# Designing a nanobody against a Micromonospora CBM2 domain-containing protein

Target, a sequence from a CBM2 domain-containing protein of Micromonospora: MSATDTGEVAVSYKVLNEDGSSFRARLVVSNGSGESTDWRVELRFTGDVTGISASSGPGVSVTIKDRGWYLLSGTRPLDAGSQQTVQLRFSRTGGGEYPTLCTINGSACAVG

Starting nanobody, numbered sequentially along the chain: EVQLVESGGGLVQAGGSLRLSCVASGITLSTSPVAWYRQPPGNERDWVATIYKGDTIYADSVKGRFTVSRDNAKNTLYLQMNSLEPEDTATYYCWDQRHAIWGQGTLVTVSS

Predicted starting complex, target first:
């Protein structure tokens, strides 16, 4: 399966740097469909991740479902053929910089 | 060459068990969240279980029946599936999140 093979919305997640109590990551949301669309990313971590902050030039919203369980969405639809980059900073108490679950509009996160 | 290869799928009667394997080459699984997903016939690919740094999490539909584990020396991810139900019928895929690599899948068919 690949979301990008069908012209769908896809996301990639990359760890930029880390230390013992925090790490930074970059989320890139790509709209490969033929129309403007909303996007929603679900990130679940083990209990080691305790907090999140997110920023993006076009705007991003974060909903906290539980500790280590976050929903992110753009504050406006993402134009056809465009990308949105979200800068993420997480606080943590243990090791681990990657989510145990990552979805984009309900589908597994893909390489962007 | 970077590759994930699943095996162990087949036909099994309801109530039975199967053990799936996913062997990685070209990458080291222990540094990444690694997961099993499954795609039932005619449906989207659904998350099943993830292991990362010794922590495991499971989709509600498989808790208590499926166990994910990893053998770092063999660079292999396992899925032990017990008490199989016809609804578990799907192609099962191995996913390495850090490298964004899918395996080719192995088909599991559970007959009633």
């Amino acid at each position: 399966m690949s979301a990008t093979d069908t012209g769908e919305v896809a996301v990639s997640y990359k760890v930029l740097n880390e230390d013992g109590s925090s790490f930074r990551a970059r989320l890139v949301v790509s709209n490969g469909s033929g129309e403007s669309t909303d996007w929603r990313v679900e990130l679940r971590f083990t209990g080691d991740v305790t907090g999140i902050s997110a920023s993006s030039g076009p705007g991003v919203s974060v909903t906290i479902k539980d500790r280590g369980w976050y929903l992110l969405s753009g504050t406006r639809p993402l134009d056809a053929g465009s990308q949105q980059t979200v800068q993420l900073r997480f606080s943590r108490t243990g090791g681990g910089e990657y989510p145990t679950l990552c979805t984009i509009n309900g589908s597994a996160c893909a390489v962007g | 060459e970077v590759q994930l290869v699943e095996s162990g799928g087949g036909l099994v009667q309801a109530g039975g068990s199967l053990r799936l394997s996913c062997v990685a080459s070209g990458i080291t699984l222990s540094t990444s969240p690694v997961a099993w997903y499954r795609q039932p016939p005619g449906n989207e690919r659904d998350w099943v279980a993830t292991i990362y740094k010794g922590d495991t999490i499971y989709a509600d539909s498989v808790k208590g029946r499926f166990t994910v584990s990893r053998d770092n020396a063999k660079n292999t991810l396992y899925l032990q599936m017990n008490s199989l139900e016809p609804e578990d019928t799907a192609t099962y895929y191995c996913w390495d999140q850090r490298h964004a690599i899918w395996g080719q899948g192995t088909l599991v068919t559970v007959s009633s």

All structures and binding outcomes here are computed predictions; none has been measured.

## The binder's CDR3 loop

Problem 1. How does binding shift, if at all, when the starting nanobody takes p.Arg98His and p.His99Arg in CDR3?

Solution. Predicted binding shifts upward, and this variant becomes the baseline. The starting design has no reliable placement on the target, whereas this one does. Binder His98 grazes target Val111, and binder Arg99 makes no lasting contact. So little contact does not explain the gain, and neither substitution can be credited alone.

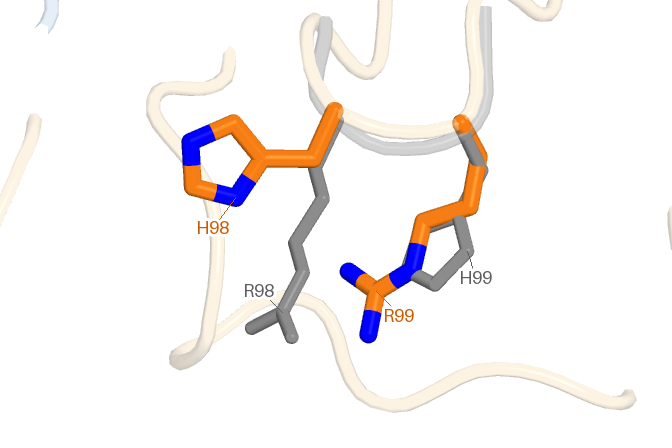
Substitutions p.Arg98His and p.His99Arg, with the old binder overlaid on the new pose, old side chains gray and new ones orange; target residues, blue elsewhere, are too distant to draw. Throughout, dashed lines are the polar contacts of just the one model drawn; the description keeps to bonds found in a majority of the models.

Problem 2. Do p.Trp95Ala and p.Gln97Tyr in CDR3 compromise binding?

Solution. Yes, predicted binding is severely compromised, and the baseline stays. Binder Trp95 rests against target Ala108, while binder Gln97 hydrogen-bonds to the backbone of target Pro99 and packs against target Val111. The variant has no dependable pose. Alanine removes a broad ring and tyrosine replaces a flexible amide with a bulky group, so either could be responsible.

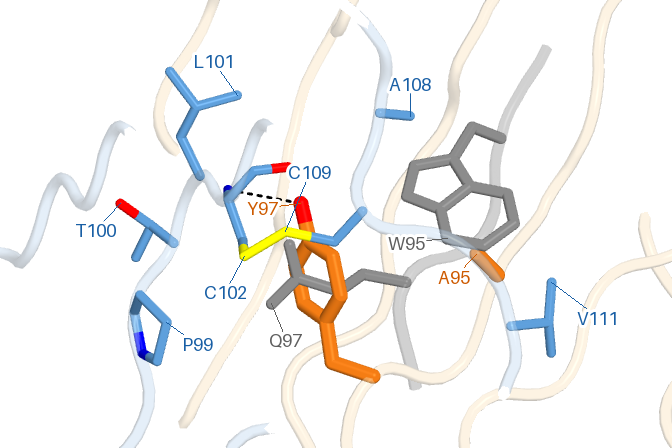
Substitutions p.Trp95Ala and p.Gln97Tyr beside target Pro99 to Cys102, Ala108, Cys109 and Val111.

Problem 3. Briefly: p.Ala100Pro in CDR3 and binding?

Solution. It greatly impairs predicted binding and is dropped. Binder Ala100 has no stable target contact, yet with proline there the nanobody no longer docks convincingly. Proline restricts the backbone and lacks an amide hydrogen, so it may distort the loop that presents binder Trp95 and Gln97.

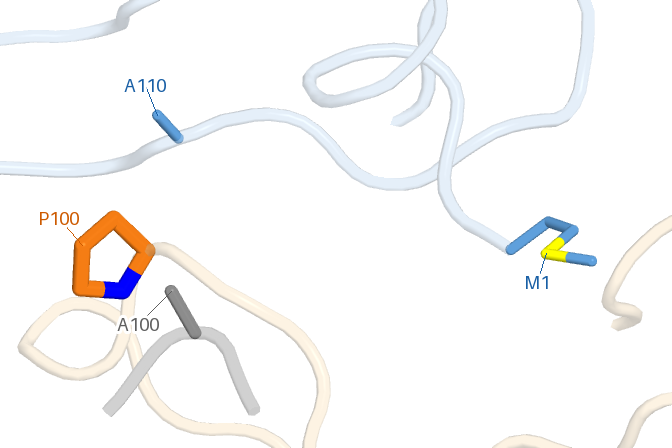
Substitution p.Ala100Pro with target Met1 and Ala110.

## CDR1 and CDR2 alongside CDR3

Problem 4. Which way does binding shift, if at all, with p.Pro33Ala in CDR1 and p.Gln97Asp in CDR3?

Solution. It shifts far downward in the prediction, so neither is kept. In the baseline, binder Pro33 lies against target Thr100 and binder Gln97 bonds to the backbone of target Pro99. The variant finds no clear placement. Aspartate is shorter than glutamine and its charged side chain cannot donate a hydrogen bond, a plausible cause that this round does not isolate.

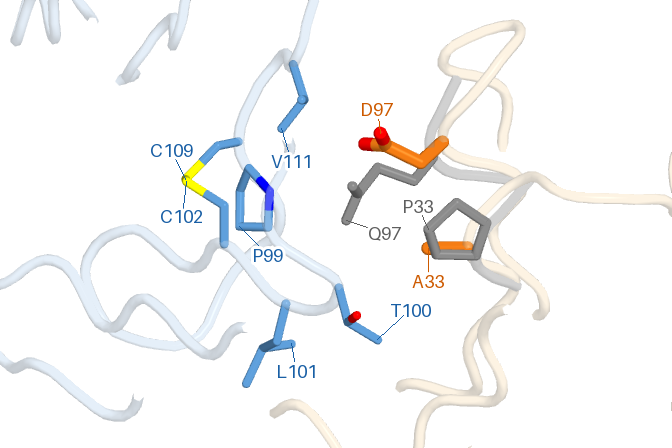
Substitutions p.Pro33Ala and p.Gln97Asp overlaid on the baseline pose, near target Pro99, Thr100 and Val111.

Problem 5. Can you tell me if p.Pro33Asp, p.Ile57Asp and p.Gln97Met, one in each CDR, compromise binding?

Solution. Yes, modelled binding is compromised, and the baseline stands. The nanobody adopts a different pose. Binder Asp33 loses proline's contact with target Thr100. Binder Ile57 packs against target Arg44, Thr100 and Leu101, but its aspartate replacement only brushes target Ser53. Binder Met97 trades glutamine's contacts for a backbone hydrogen bond with target Thr50 and packing against target Gly51 and Ser91. Two new charges and a lost amide may make the original site less favorable.

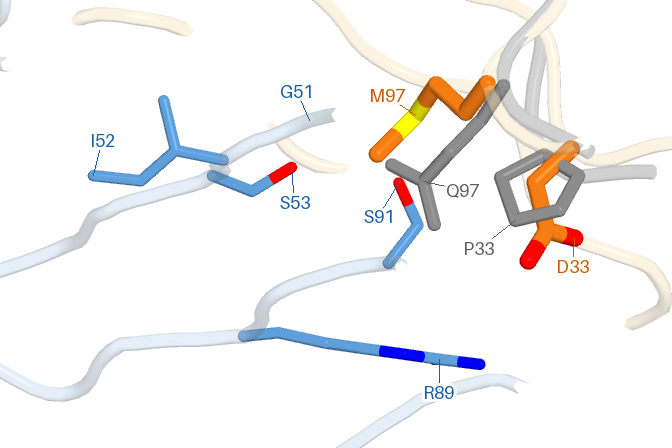
Substitutions p.Pro33Asp and p.Gln97Met, with the old binder overlaid on the new pose, near target Gly51, Ser53 and Ser91.

Problem 6. In short, what does p.Tyr52Arg in CDR2 do to binding?

Solution. It sharply impairs computed binding and is discarded. Binder Tyr52 only skims target Thr100, but arginine leaves the complex without a credible pose. That light contact hardly accounts for the loss. The position may need a ring of tyrosine's shape, or a positive charge may sit poorly near target Arg44.

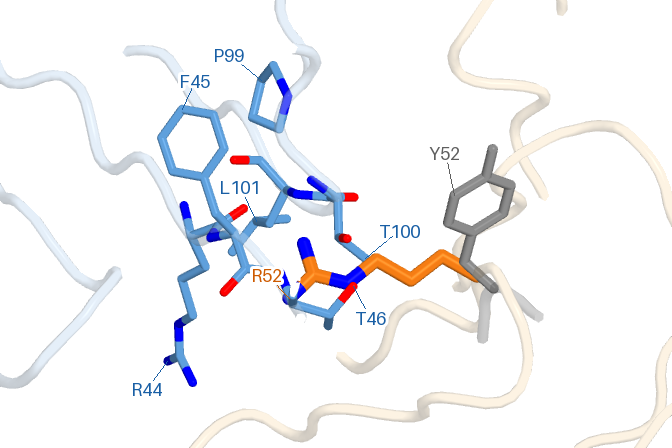
Substitution p.Tyr52Arg overlaid on the baseline pose, near target Arg44, Thr46 and Thr100.

Problem 7. How does binding respond to p.Thr50Lys and p.Tyr52His in CDR2, together with p.Ala100Gly in CDR3?

Solution. Predicted binding shifts steeply downward, leaving the baseline unchanged. Binder Thr50 packs against target Thr100, binder Tyr52 touches it lightly, and binder Ala100 has no regular partner. The variant cannot be placed reliably. A long, charged lysine may not fit where compact threonine sits, although the other substitutions could contribute.

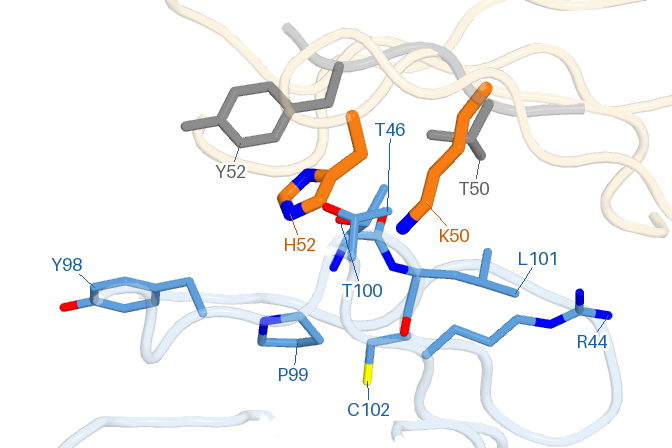
Substitutions p.Thr50Lys and p.Tyr52His overlaid on the baseline pose, near target Arg44, Thr46 and Tyr98 to Cys102.

## The margins of the interface

Problem 8. Does p.Gly54Lys in CDR2 compromise binding?

Solution. It doesn't; it strengthens predicted binding and joins the baseline. Neither glycine nor lysine at binder position 54 holds a target contact, but binder framework residue Trp47 gains packing against target Thr103. The benefit therefore seems indirect, perhaps arising from the added positive charge or an altered loop shape.

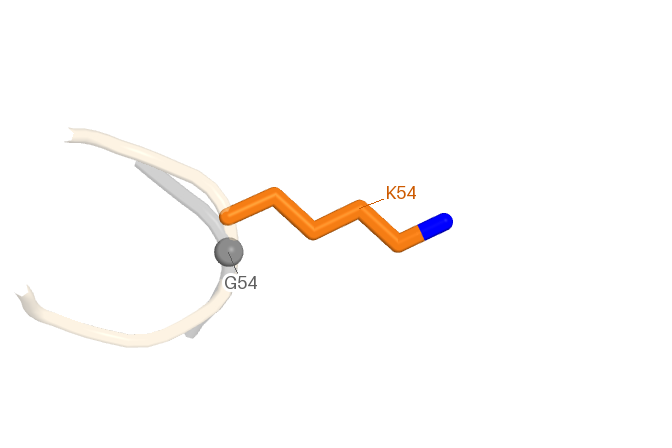
Substitution p.Gly54Lys, with no target residue near enough to draw.

Problem 9. Briefly: p.Val34Ile in CDR1 plus p.Lys54Asp in CDR2, and binding?

Solution. The pair greatly impairs modelled binding and is not kept. Neither position engages the target before or after. Elsewhere, binder Thr50 and His98 gain packing against target Thr100 and Gly112 respectively, and binder Gln97 gains a hydrogen bond to the backbone of target Cys102. However, binder Tyr37 loses target Thr103 and Ser107, and binder Trp47 loses target Arg44. New contacts alone do not guarantee a better design.

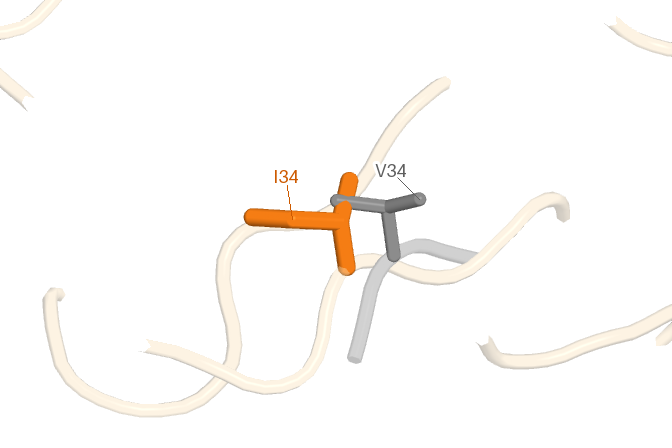
Substitution p.Val34Ile, with no target residue within drawing range.

Problem 10. How does binding shift, if at all, with p.Pro33Ala in CDR1 and p.Arg99His and p.Ala100Arg in CDR3?

Solution. It is predicted to shift far downward, and the baseline holds. Of these binder residues, only Pro33 has a consistent contact, with target Thr100. The variant has no trustworthy pose. The CDR3 substitutions might disturb that loop's shape, but the contacts do not identify a cause.

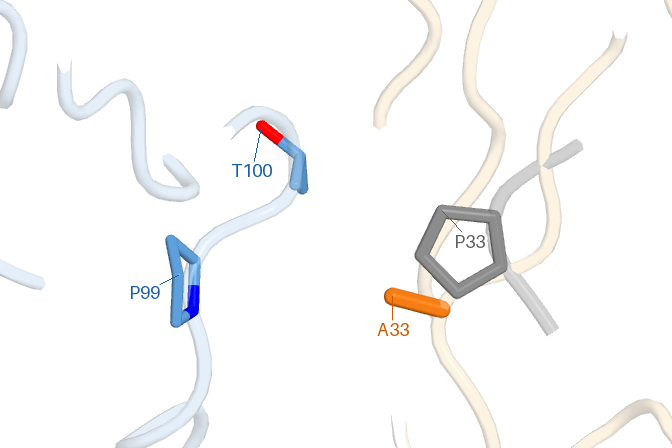
Substitution p.Pro33Ala beside target Pro99 and Thr100.

Problem 11. Can you tell me if p.Lys54Asp alone compromises binding?

Solution. Yes, predicted binding is badly compromised, so binder Lys54 stays. Aspartate, like lysine, makes no lasting target contact, but binder Tyr37 and Trp47 both lose their packing against target Thr103. Since lysine outperforms both glycine and aspartate, a longer-range preference for positive charge is a reasonable inference. This substitution could also account for much of the loss in round 9.

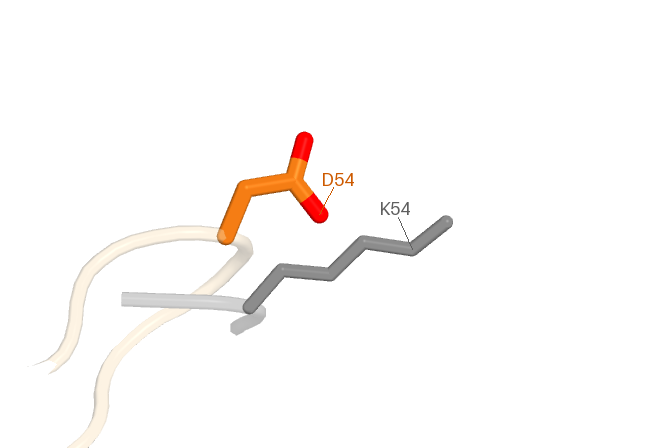
Substitution p.Lys54Asp, with no target residue close enough to show.

## The face opposite the target's strands

Problem 12. In brief, what do p.Thr50Arg and p.Ile57Met in CDR2 do to binding?

Solution. They heavily impair computed binding and are dropped. In this baseline, binder Thr50 grazes target Thr100 and Leu101, and binder Ile57 sits against target Arg44 and Leu101. The variant settles into no clear pose. Both substitutions replace a branched side chain with a longer, flexible one, which may fit poorly against these strands.

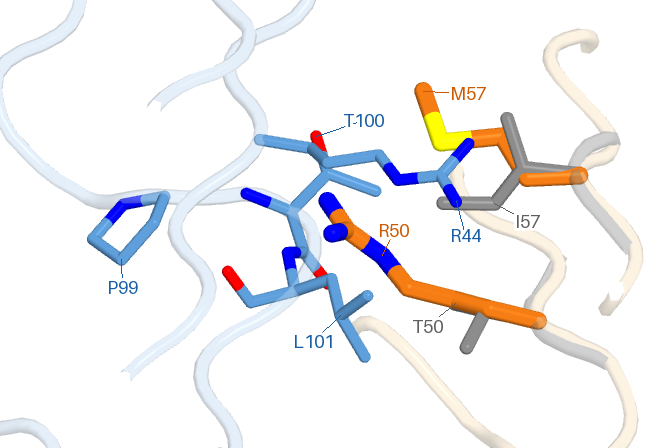
Substitutions p.Thr50Arg and p.Ile57Met overlaid on the baseline pose, near target Arg44 and Pro99 to Leu101.

Problem 13. Which way does binding move, if at all, with p.Val34Ile alone?

Solution. Predicted binding moves downward, and the baseline is retained. Binder position 34 has no persistent target contact with either side chain. Binder Gln97 gains a hydrogen bond to the backbone of target Cys102, while binder Tyr37 loses target Thr103. The extra carbon may alter packing within the nanobody, an effect that could depend on neighboring residues.

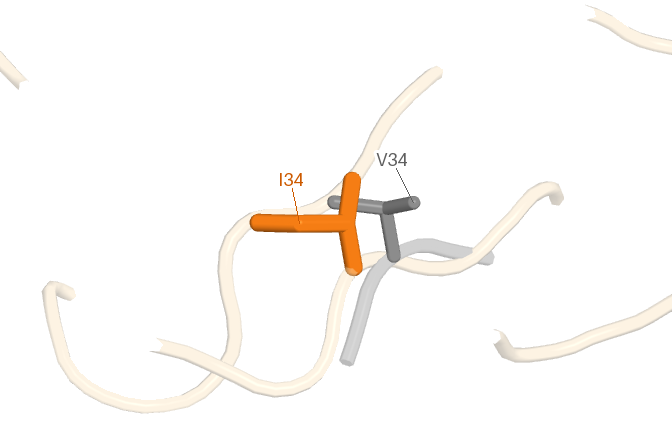
Substitution p.Val34Ile, with the target too distant to draw.

Problem 14. Do p.Thr50Asp and p.Tyr52Phe in CDR2 compromise binding?

Solution. Yes, modelled binding is severely compromised, and neither is carried forward. Binder Thr50 and Tyr52 both lightly touch target Thr100, and the former also reaches target Leu101. The variant lacks a reliable placement. Partly burying a charged aspartate could be costly, as could removing tyrosine's hydroxyl; this round cannot separate the two.

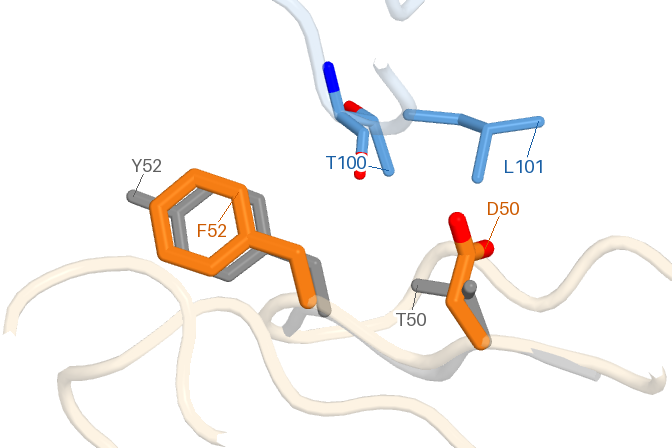
Substitutions p.Thr50Asp and p.Tyr52Phe overlaid on the baseline pose, near target Thr100 and Leu101.

Problem 15. Briefly: p.Pro33Arg in CDR1 with p.Thr50Val and p.Ile57Val in CDR2, and binding?

Solution. They greatly impair predicted binding, so the baseline stays. Binder Pro33, Thr50 and Ile57 together cover target Arg44, Thr100 and Leu101, whereas the variant does not dock convincingly. Arginine adds bulk and charge, one valine removes a hydroxyl, and the other shortens a packing side chain. Any of these might matter.

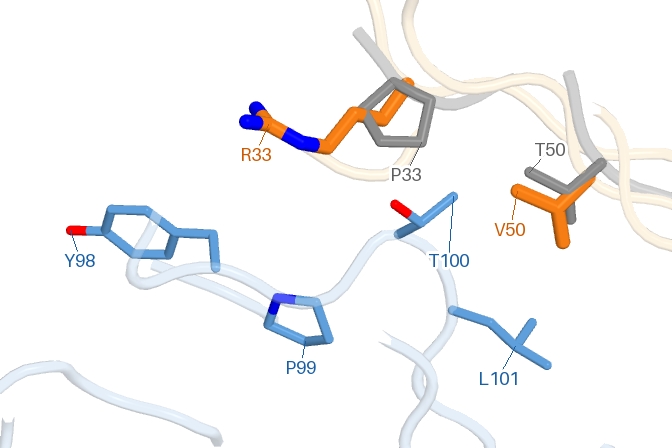
Substitutions p.Pro33Arg and p.Thr50Val overlaid on the baseline pose, near target Tyr98 to Leu101.

Problem 16. How does binding shift, if at all, with p.Pro33Ala and p.Val34Ile in CDR1 and p.Thr56Ile in CDR2?

Solution. It shifts upward in the prediction, and all three enter the baseline. Binder Ala33 touches target Thr100 more lightly than proline does, and binder positions 34 and 56 remain without stable contacts. Binder Thr50 and Tyr52 now pack against target Thr100, and binder Asp55 gains a hydrogen bond to target Thr46. In exchange, binder Tyr37 loses target Thr103 and Ser107, and binder Trp47 also loses target Thr103.

The smaller alanine may let CDR2 settle closer, but no substitution earns the credit alone. Context appears to matter, since p.Val34Ile is unfavorable by itself and p.Pro33Ala also occurs in the losing variants of rounds 4 and 10.

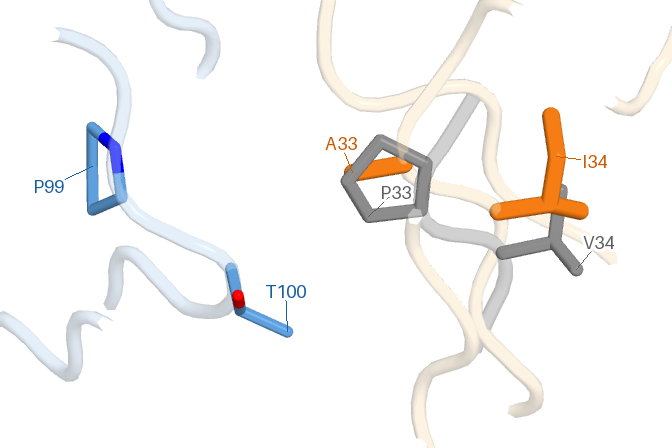
Substitutions p.Pro33Ala and p.Val34Ile with target Pro99 and Thr100.

## Around target Thr100 and Val111

Problem 17. Is binding compromised by p.Ile34Val, p.Ile56Thr and p.His98Arg, which restore a starting residue in each CDR?

Solution. Yes, predicted binding is badly compromised, and the baseline stands. Binder His98 packs against target Val111, while binder Ile34 and Ile56 have no regular partners. Like the starting design, which also carries Arg98, the variant has no dependable pose. This suggests that histidine's compact ring suits the nonpolar valine better, though binder Ala33 may also depend on the two isoleucines.

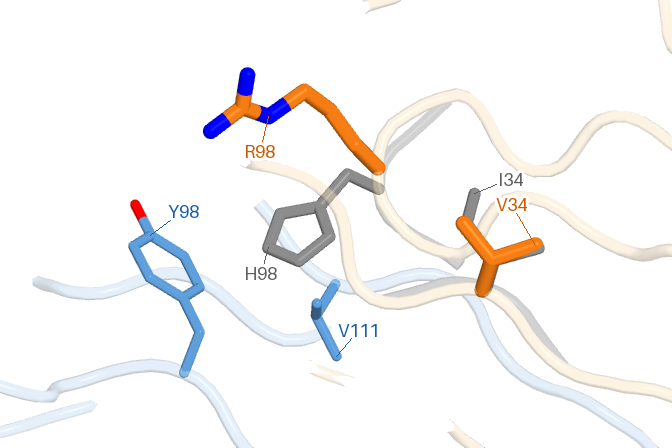
Substitutions p.His98Arg and p.Ile34Val overlaid on the baseline pose, near target Tyr98 and Val111.

Problem 18. In short, what do p.Tyr52Ser and p.Tyr58Lys in CDR2 do to binding?

Solution. They sharply impair computed binding and are discarded. Binder Tyr52 rests against target Thr100, and binder Tyr58 brushes target Arg44. The variant cannot be placed with confidence. Serine is probably too small to replace the ring's packing, and lysine may be repelled by the target's arginine, but neither effect is isolated.

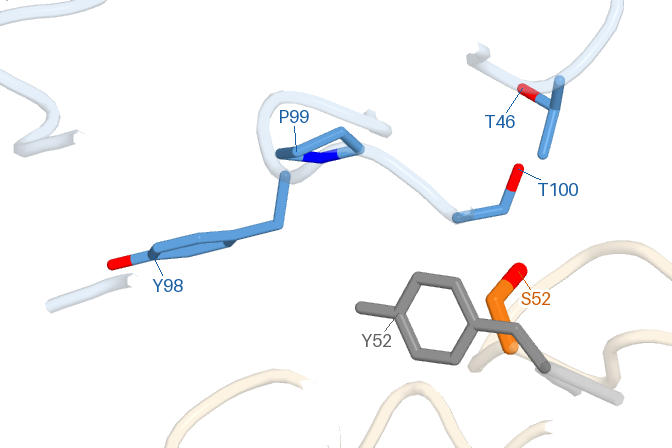
Substitution p.Tyr52Ser with target Thr46, Tyr98, Pro99 and Thr100.

Problem 19. How does binding respond to p.Tyr52Trp and p.Ile57Val in CDR2 with p.Gln97Ala in CDR3?

Solution. Predicted binding shifts far downward, and none is kept. In the baseline, binder Gln97 hydrogen-bonds to the backbone of target Pro99 and Cys102, packs against target Leu101, Cys102 and Val111, and shares a backbone-to-backbone hydrogen bond with that valine. Binder Tyr52 and Ile57 both meet target Thr100, and the isoleucine also meets target Arg44. The variant has no credible pose. Alanine cannot supply glutamine's side-chain bonds, a likely cost, although the larger tryptophan and shorter valine may also fit poorly.

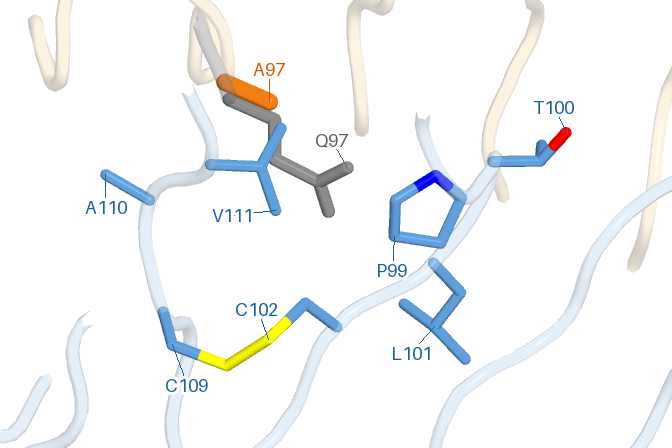
Substitution p.Gln97Ala overlaid on the baseline pose, near target Pro99 to Cys102 and Cys109 to Val111.

## The whole interface

The best design is the baseline from round 16, which is predicted to bind far better than the start and has a confidently modelled interface. It carries p.Pro33Ala, p.Val34Ile, p.Gly54Lys, p.Thr56Ile, p.Arg98His and p.His99Arg.

Final nanobody: EVQLVESGGGLVQAGGSLRLSCVASGITLSTSAIAWYRQPPGNERDWVATIYKKDIIYADSVKGRFTVSRDNAKNTLYLQMNSLEPEDTATYYCWDQHRAIWGQGTLVTVSS

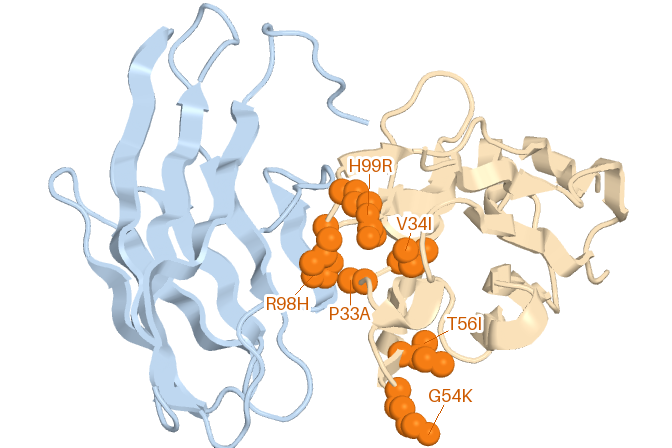
The final complex, with the target pale blue, the binder pale orange and side chains that differ from the start as orange spheres.

In CDR3, the predictions favor glutamine at binder position 97, whose amide can bond to the target's backbone at Pro99 and Cys102. Rings cover the nearby target loop: binder Trp95 lies against target Ala108 to Ala110, binder His98 against target Val111, and binder framework residues Tyr37 and Trp102 against target Ala108.

Around target Thr100, they favor a small hydroxyl-bearing Thr50, an aromatic Tyr52 and a branched, nonpolar Ile57 on the binder, with a small uncharged residue at binder position 33. Binder Trp47 covers target Arg44 and Leu101, and binder Asp55 hydrogen-bonds to target Thr46, although neither this aspartate nor the framework contacts are tested by substitution. Away from direct contact, lysine is preferred at binder position 54.

On the evidence of single substitutions, the predictions favor avoiding Arg52, Asp54 and Pro100 in the binder, and Ile34 without its round 16 companions. Less certainly, because those substitutions come in groups, they also argue against charged side chains at binder positions 33, 50 and 57, and against replacing binder Trp95, Gln97 or His98.